# Side-chain edits to a minibinder against bacterial 4a-hydroxytetrahydrobiopterin dehydratase

The starting design is a 63-residue minibinder that lays two helices against a mostly helical surface of its target, a bacterial 4a-hydroxytetrahydrobiopterin dehydratase. All structures and outcomes here are computed, and none rests on a binding measurement.

Target sequence: MVMTKEEIEKELSQIKNWYYDGKHIVRDIETKNFKETMIIVNLIAGISEAHFHHPDVEFGYKRIKIKLMTHSENGITEKDIKLAKDLENFMGKILQR

Starting design: MADEIIEAMWRIFDEVEEAVENGEDEPPRINFSEYFREEISESLRRFLRKSLYIYFVSLKRNR

Structure prediction before any mutation:
């Protein structure tokens, strides 16, 4: 079920560092080095596959942008929120090293 | 087990660093079954191997 802006913002307030840009929920990441970038990108791929729900991901040398939405619903759904929470849990463990 | 997966990823990328430090001309052939309890899909294996190659090249350029 597609979420309203208010519902989205409420969920995002619980997981810090994600924002809603009107279309996607978005996570911008700055990494310490290219090793972290490549490790995080591979973790995103693995976790997304386990959820059977896949973000758009852009990355460079020390930065990653994750963009999530449910294209079949043309909006943000619980699938996006659940995946974002799981991604944040894994990535947080790496970024805090 | 998130911690185990993360540790495995660090160790895998450490093997690439060791290969560069040892003067290897090719990325190491890593046996992923030694690192992961469950088999990863063919697409994830291919993506990870490409990631290791990219990382290897990045390290060689910086030597």
């Amino acid at each position: 079920m597609v979420m309203t802006k208010e519902e989205i913002e409420k969920e995002l307030s619980q997981i810090k560092n994600w924002y809603y840009d009107g279309k996607h929920i978005v996570r911008d990441i700055e990494t310490k080095n290219f090793k972290e970038t490549m490790i995080i990108v591979n973790l995103i791929a693995g976790i997304s596959e386990a959820h059977f729900h896949h973000p758009d991901v852009e990355f460079g040398y020390k930065r990653i942008k994750i963009k999530l939405m449910t294209h079949s619903e043309n909006g943000i759904t619980e699938k996006d929120i659940k995946l974002a929470k799981d991604l944040e849990n894994f990535m947080g463990k790496i970024l805090q090293r | 087990m998130a911690d185990e997966i993360i540790e495995a990823m660090w160790r895998i990328f450490d093997e690439v660093e060791e290969a560069v430090e040892n003067g290897e001309d090719e990325p190491p052939r890593i046996n992923f079954s030694e690192y992961f309890r469950e088999e990863i899909s063919e697409s994830l294996r291919r993506f990870l191997r490409k990631s290791l190659y990219i990382y290897f090249v990045s390290l060689k350029r910086n030597r």

On the binder's first helix, Ala2, Asp3 and Ile6 meet the target patch formed by Phe90, Lys93 and Ile94. Binder Met9, Trp10 and Phe13 gather around target Ile39, while binder Asp14 and Glu17 form salt bridges with target Lys35. The second helix runs from Leu44, beside target Ala45, Gly46 and Glu49, to Ile54, Tyr55 and Ser58, beside target Phe34. Midway along it, Phe47 and Leu48 lie against target Asn42, to which binder Ser51 makes a hydrogen bond.

Each variant carries one edit to the binder and is compared with the reference, the best design up to that point.

## E17R

Replacing Glu17 of the starting design with arginine decreases predicted affinity. The glutamate, on the first helix, rests against target Lys35 and pairs with its charge, whereas the arginine finds no lasting partner. The loss probably comes from removing a salt bridge and putting a positive charge near the lysine.

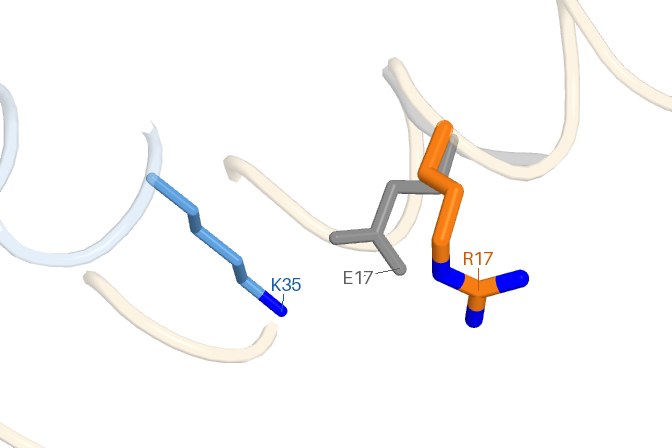
E17R beside target Lys35, with the old side chain in gray, the new one in orange and the target residue in blue. In every panel, a dashed line is a polar contact in that particular model; the text follows the consensus of the predictions, so the two can differ.

## S51G

The calculation disfavors glycine in place of Ser51 on the second helix. The hydrogen bond to target Asn42 disappears, and the glycine only grazes that residue and Met38. Elsewhere, binder Ile54 gains contact with target Met38, and binder Met9 loses target Ile39. Both the missing hydroxyl and glycine's low helix propensity may contribute.

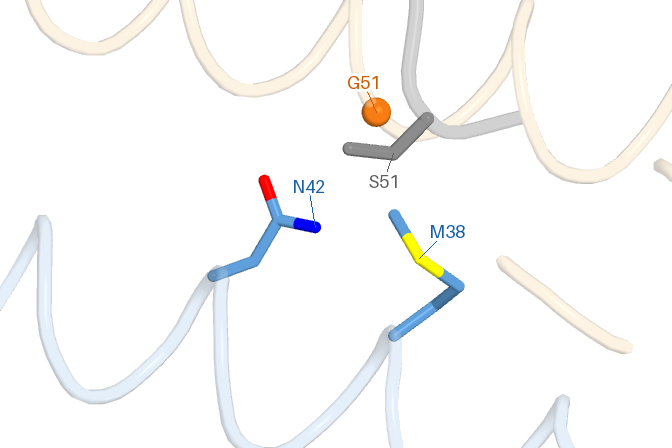
S51G with target Met38 and Asn42.

## I54Y

Predicted affinity decreases when Ile54, on the second helix, becomes tyrosine. Isoleucine sits against target Phe34, but the tyrosine hardly engages it. Although aromatic rings can pair well, this position appears not to present the larger side chain at a useful angle.

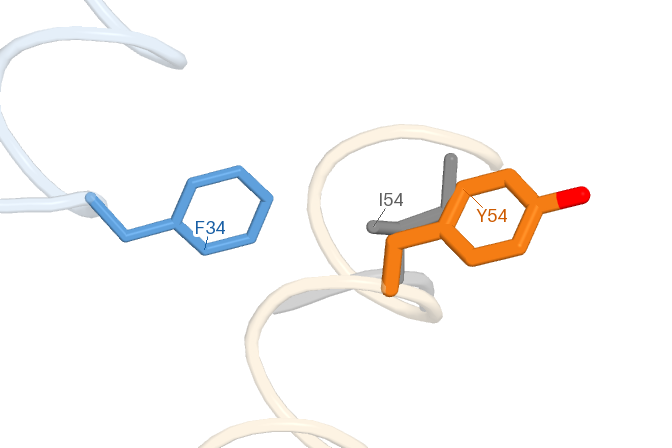
I54Y with target Phe34.

## D14Y

Tyrosine in place of Asp14 on the first helix is disfavored by the calculation. The aspartate's salt bridge with target Lys35 gives way to a glancing contact. Together with E17R, this suggests that the lysine is best met by negative charge, for which a neutral ring is a poor substitute.

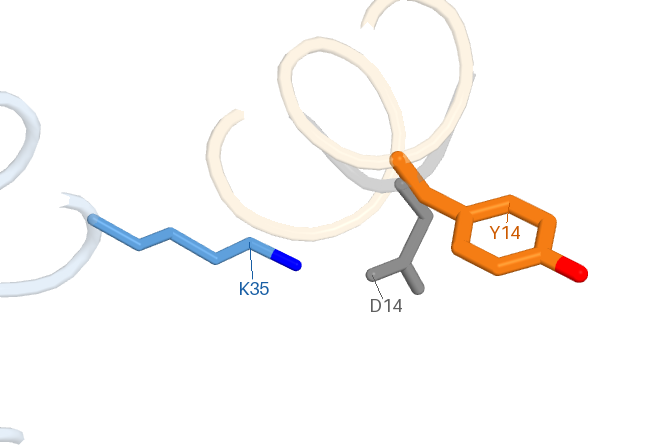
D14Y with target Lys35.

## E17D

Shortening Glu17 to aspartate increases predicted affinity. The salt bridge with target Lys35 survives, although the side chain no longer lies along the lysine, and binder Met9 picks up a contact with target Leu43. One interpretation is that the shorter acid keeps the charge pair while giving up less flexibility on binding. E17D is carried forward, and this variant becomes the reference.

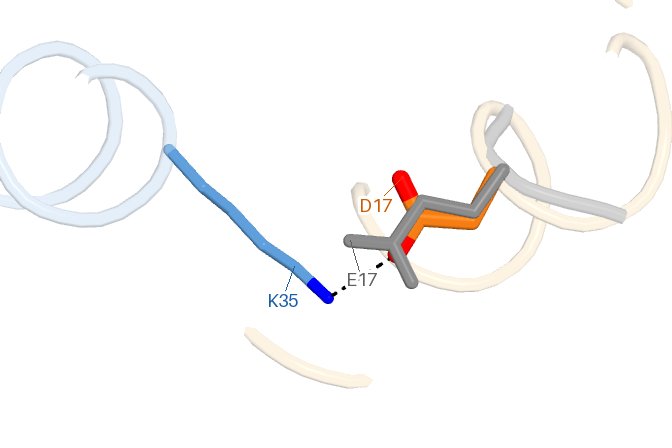
E17D with target Lys35.

## I6M

With methionine replacing Ile6, near the start of the first helix, predicted affinity decreases. In the reference, isoleucine nestles against target Phe90, Lys93 and Ile94. Methionine keeps Lys93 and Ile94 but loses Phe90. Hydrophobic character alone seems insufficient here, and the compact, branched shape of isoleucine probably fits the patch better.

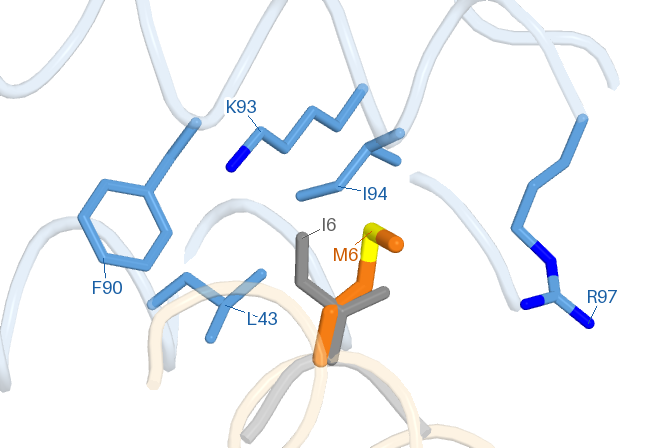
I6M with target residues including Phe90, Lys93 and Ile94.

## S51L

The calculation strongly disfavors changing Ser51 to leucine. Serine hydrogen-bonds to target Asn42, while the leucine variant cannot be placed reliably on the target, so its contacts are unknown. A plausible reason is that a bulky side chain with no hydroxyl both gives up the bond and crowds a close approach between helices.

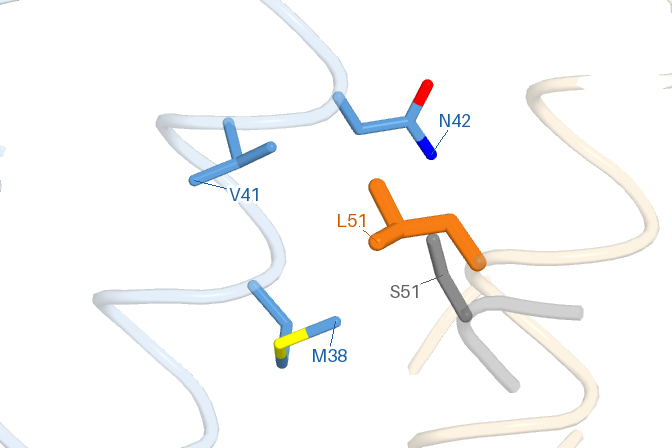
S51L with target Met38, Val41 and Asn42.

## Y55W

Exchanging Tyr55 on the second helix for tryptophan causes a large decrease in predicted affinity. In the reference, tyrosine leans on target Lys35; tryptophan keeps that contact and also reaches target Phe34. The contacts do not explain the decline, and they show that touching more of the target need not improve a design.

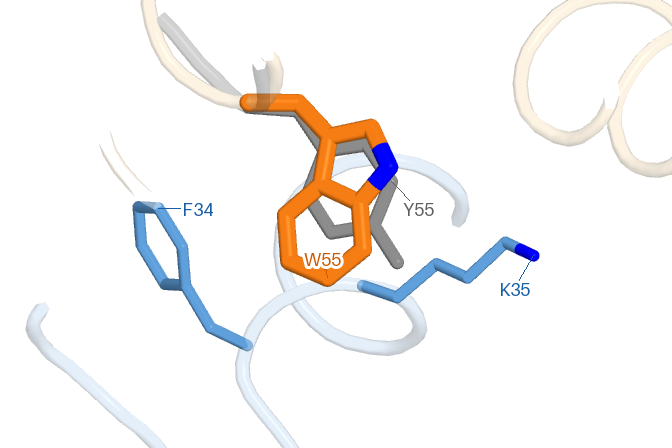
Y55W with target Phe34 and Lys35.

## L44G

The variant with glycine in place of Leu44 is disfavored by the calculation. From the second helix, leucine covers target Ala45, Gly46 and Glu49, whereas glycine holds no consistent contact. The target's small alanine and glycine probably leave a shallow surface that the binder must supply a side chain to fill.

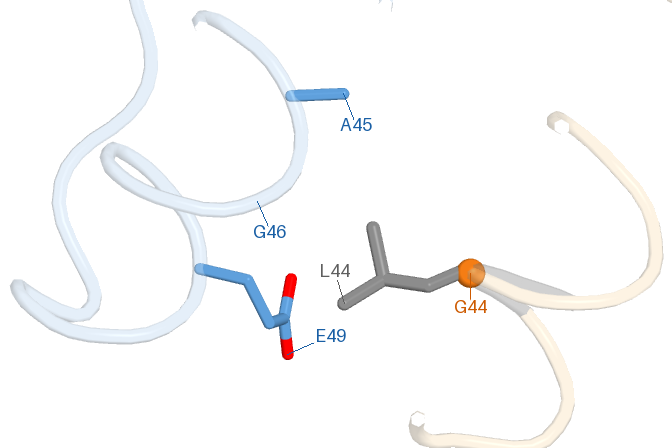
L44G with target Ala45, Gly46 and Glu49.

## I54G

Changing Ile54 to glycine decreases predicted affinity. The contact with target Phe34 becomes marginal, as it does with tyrosine. Since both a larger and a smaller residue fare worse, a medium-sized aliphatic side chain seems to suit this ring. Glycine may also loosen the binder's helix.

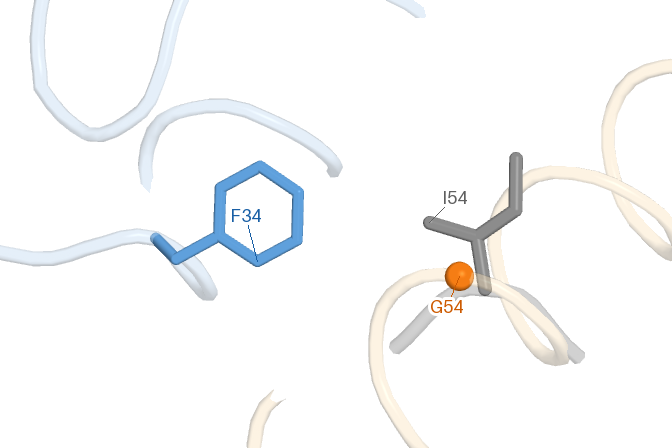
I54G with target Phe34.

## W10Y

Tyrosine in place of Trp10 on the first helix is favored by the calculation. In the reference, tryptophan touches target Lys35, Ile39 and Arg97. Tyrosine retains Ile39 and Arg97 and trades Lys35 for Ile94. The smaller ring may settle better between the target's two isoleucines, giving it more nonpolar surroundings. The reference now carries both E17D and W10Y.

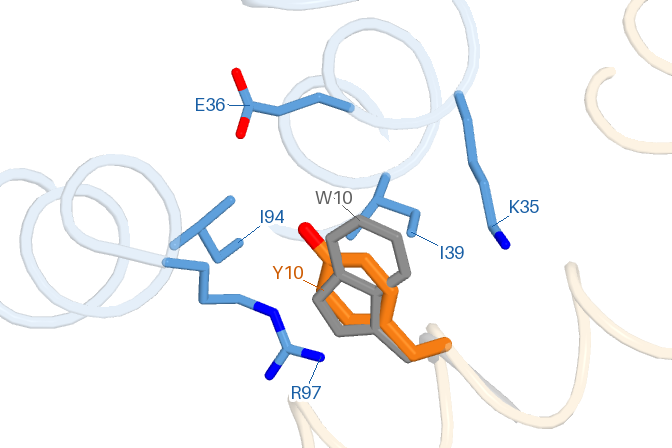
W10Y with target Lys35, Glu36, Ile39, Ile94 and Arg97.

## I6Q

Predicted affinity decreases sharply when Ile6 becomes glutamine. Of the isoleucine's target partners, Phe90, Lys93 and Ile94, glutamine keeps only Ile94, and binder Ala2 also loses touch with target Lys93. A polar amide is probably a poor match for this largely nonpolar patch, and the disturbance seems to reach the tip of the helix.

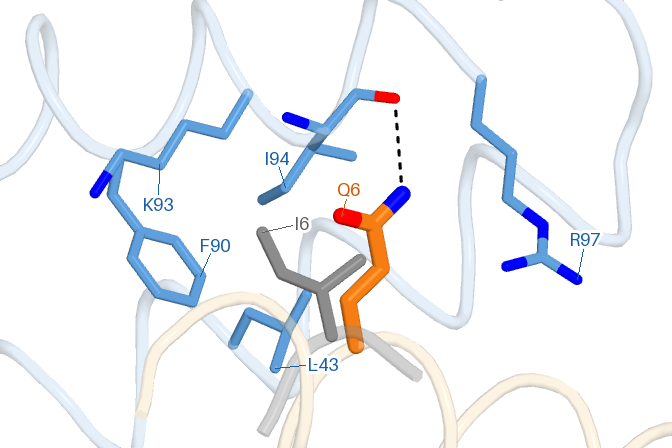
I6Q with target residues including Phe90, Lys93 and Ile94.

## S51T

Replacing Ser51 with threonine leaves predicted affinity essentially unchanged. Threonine preserves the hydrogen bond to target Asn42 and adds contact with target Met38, to no evident benefit. Set beside the glycine and leucine variants, this points to a small side chain with a hydroxyl as the useful feature. The reference keeps serine.

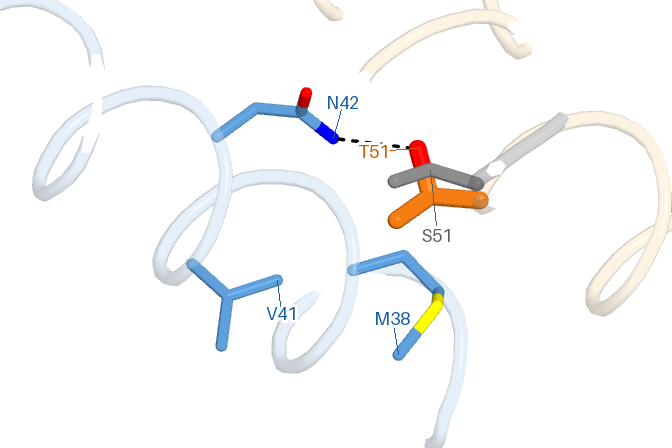
S51T with target Met38, Val41 and Asn42.

## F13L

Leucine in place of Phe13 on the first helix is strongly disfavored by the calculation. The phenyl ring spans target Lys35, Met38 and Ile39, while leucine misses Met38.

Contacts also shift far from the edit. Binder Ala2 moves from target Lys93 to Ile47, and binder Ile6 from target Phe90 to Leu43. Binder Ile5 gains target Gly46, and binder Leu44 loses target Glu49. Such widespread change suggests that the ring helps set how the whole binder sits.

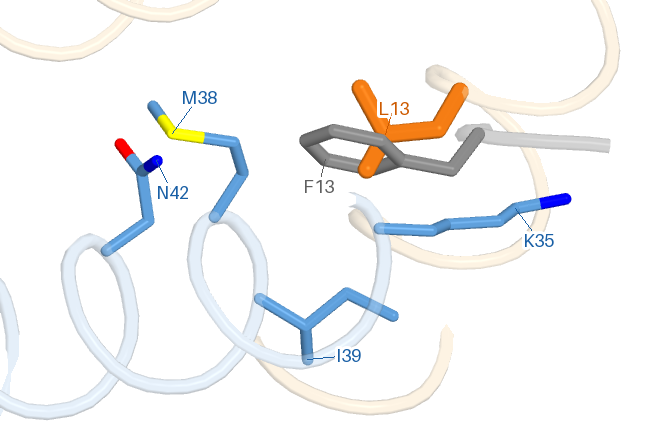
F13L with target Lys35, Met38, Ile39 and Asn42.

## Y55Q

Substituting glutamine for Tyr55 greatly decreases predicted affinity. Both side chains lie against target Lys35, so the contacts again offer no explanation. With tryptophan also strongly disfavored, the position may depend on the particular size and shape of tyrosine.

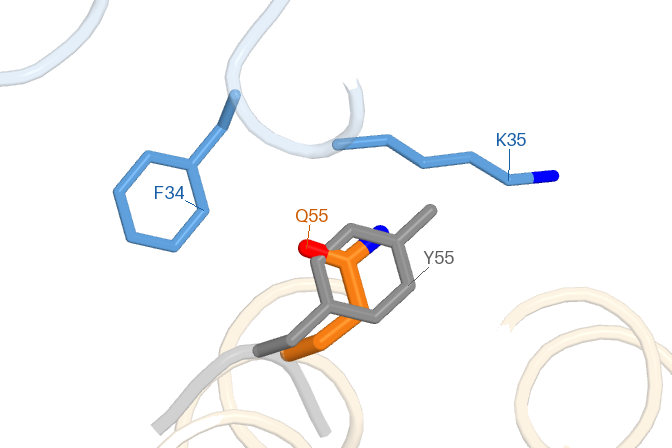
Y55Q with target Phe34 and Lys35.

## I6R

The calculation strongly disfavors arginine in place of Ile6. Like glutamine, it holds on to target Ile94 but loses Phe90 and Lys93. Target Lys93 also loses its contact with binder Ala2 and its salt bridge with binder Asp3, and binder Tyr10 parts from target Arg97. A long cationic side chain probably fits the nonpolar patch badly and may be repelled by the target's nearby lysine and arginine.

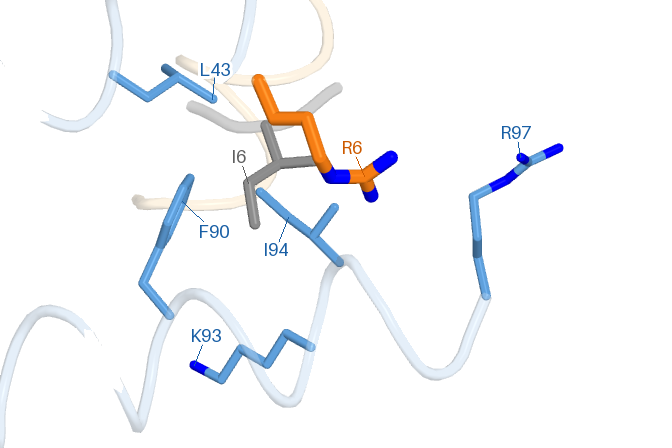
I6R with target Leu43, Phe90, Lys93, Ile94 and Arg97.

## D3N

Predicted affinity stays about level when Asp3, at the start of the first helix, becomes asparagine. The salt bridge with target Lys93 is lost, but the neutral amide remains against the lysine. This charge pair apparently contributes little that a similarly shaped neutral residue cannot replace. The reference keeps aspartate.

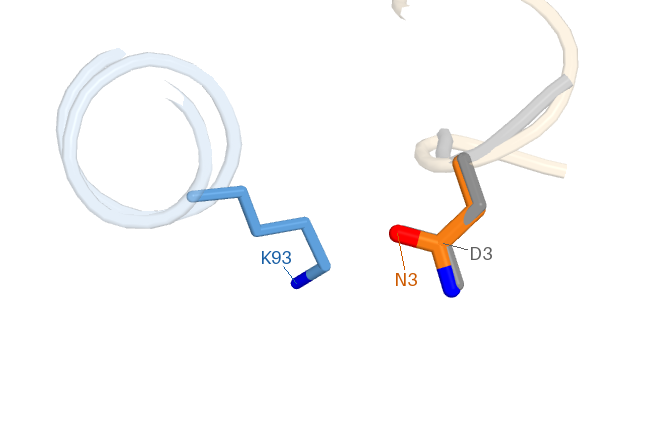
D3N with target Lys93.

## The resulting design

The best design overall combines E17D and W10Y, and its predicted affinity is far higher than that of the starting design. Its interface is modelled with confidence.

Final design: MADEIIEAMYRIFDEVDEAVENGEDEPPRINFSEYFREEISESLRRFLRKSLYIYFVSLKRNR

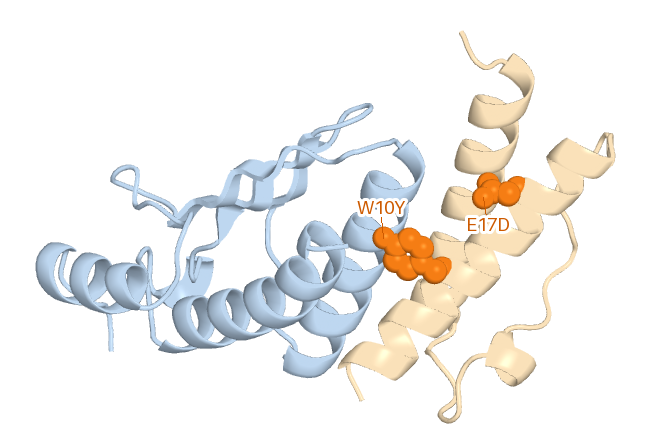
The whole final complex, with the target in pale blue, the binder in pale orange and the side chains changed by E17D and W10Y as orange spheres.

## What the target wants from a binder

On the binder's first helix, the predictions favor a closely fitted, largely nonpolar face. It comprises a branched isoleucine at position 6 against target Phe90, Lys93 and Ile94, tyrosine rather than tryptophan at position 10 against target Ile39, Ile94 and Arg97, and phenylalanine at position 13 across target Lys35, Met38 and Ile39. They also favor acids at binder positions 14 and 17 to meet target Lys35, with aspartate preferred to glutamate at 17. Binder position 3 accepts either aspartate or asparagine.

On the second helix, the predictions favor leucine over glycine at position 44 to cover target Ala45 and Gly46, and serine or threonine at position 51 to hydrogen-bond with target Asn42. Isoleucine is the best residue tried at position 54, against target Phe34, and tyrosine the best at position 55, against target Lys35.

The largest predicted penalties, and so the changes most worth avoiding, come from a polar or positive residue at binder position 6, leucine at 13 or 51, and tryptophan or glutamine at 55. The predictions also disfavor methionine at 6, tyrosine at 14 or 54, arginine at 17, and glycine at 44, 51 or 54.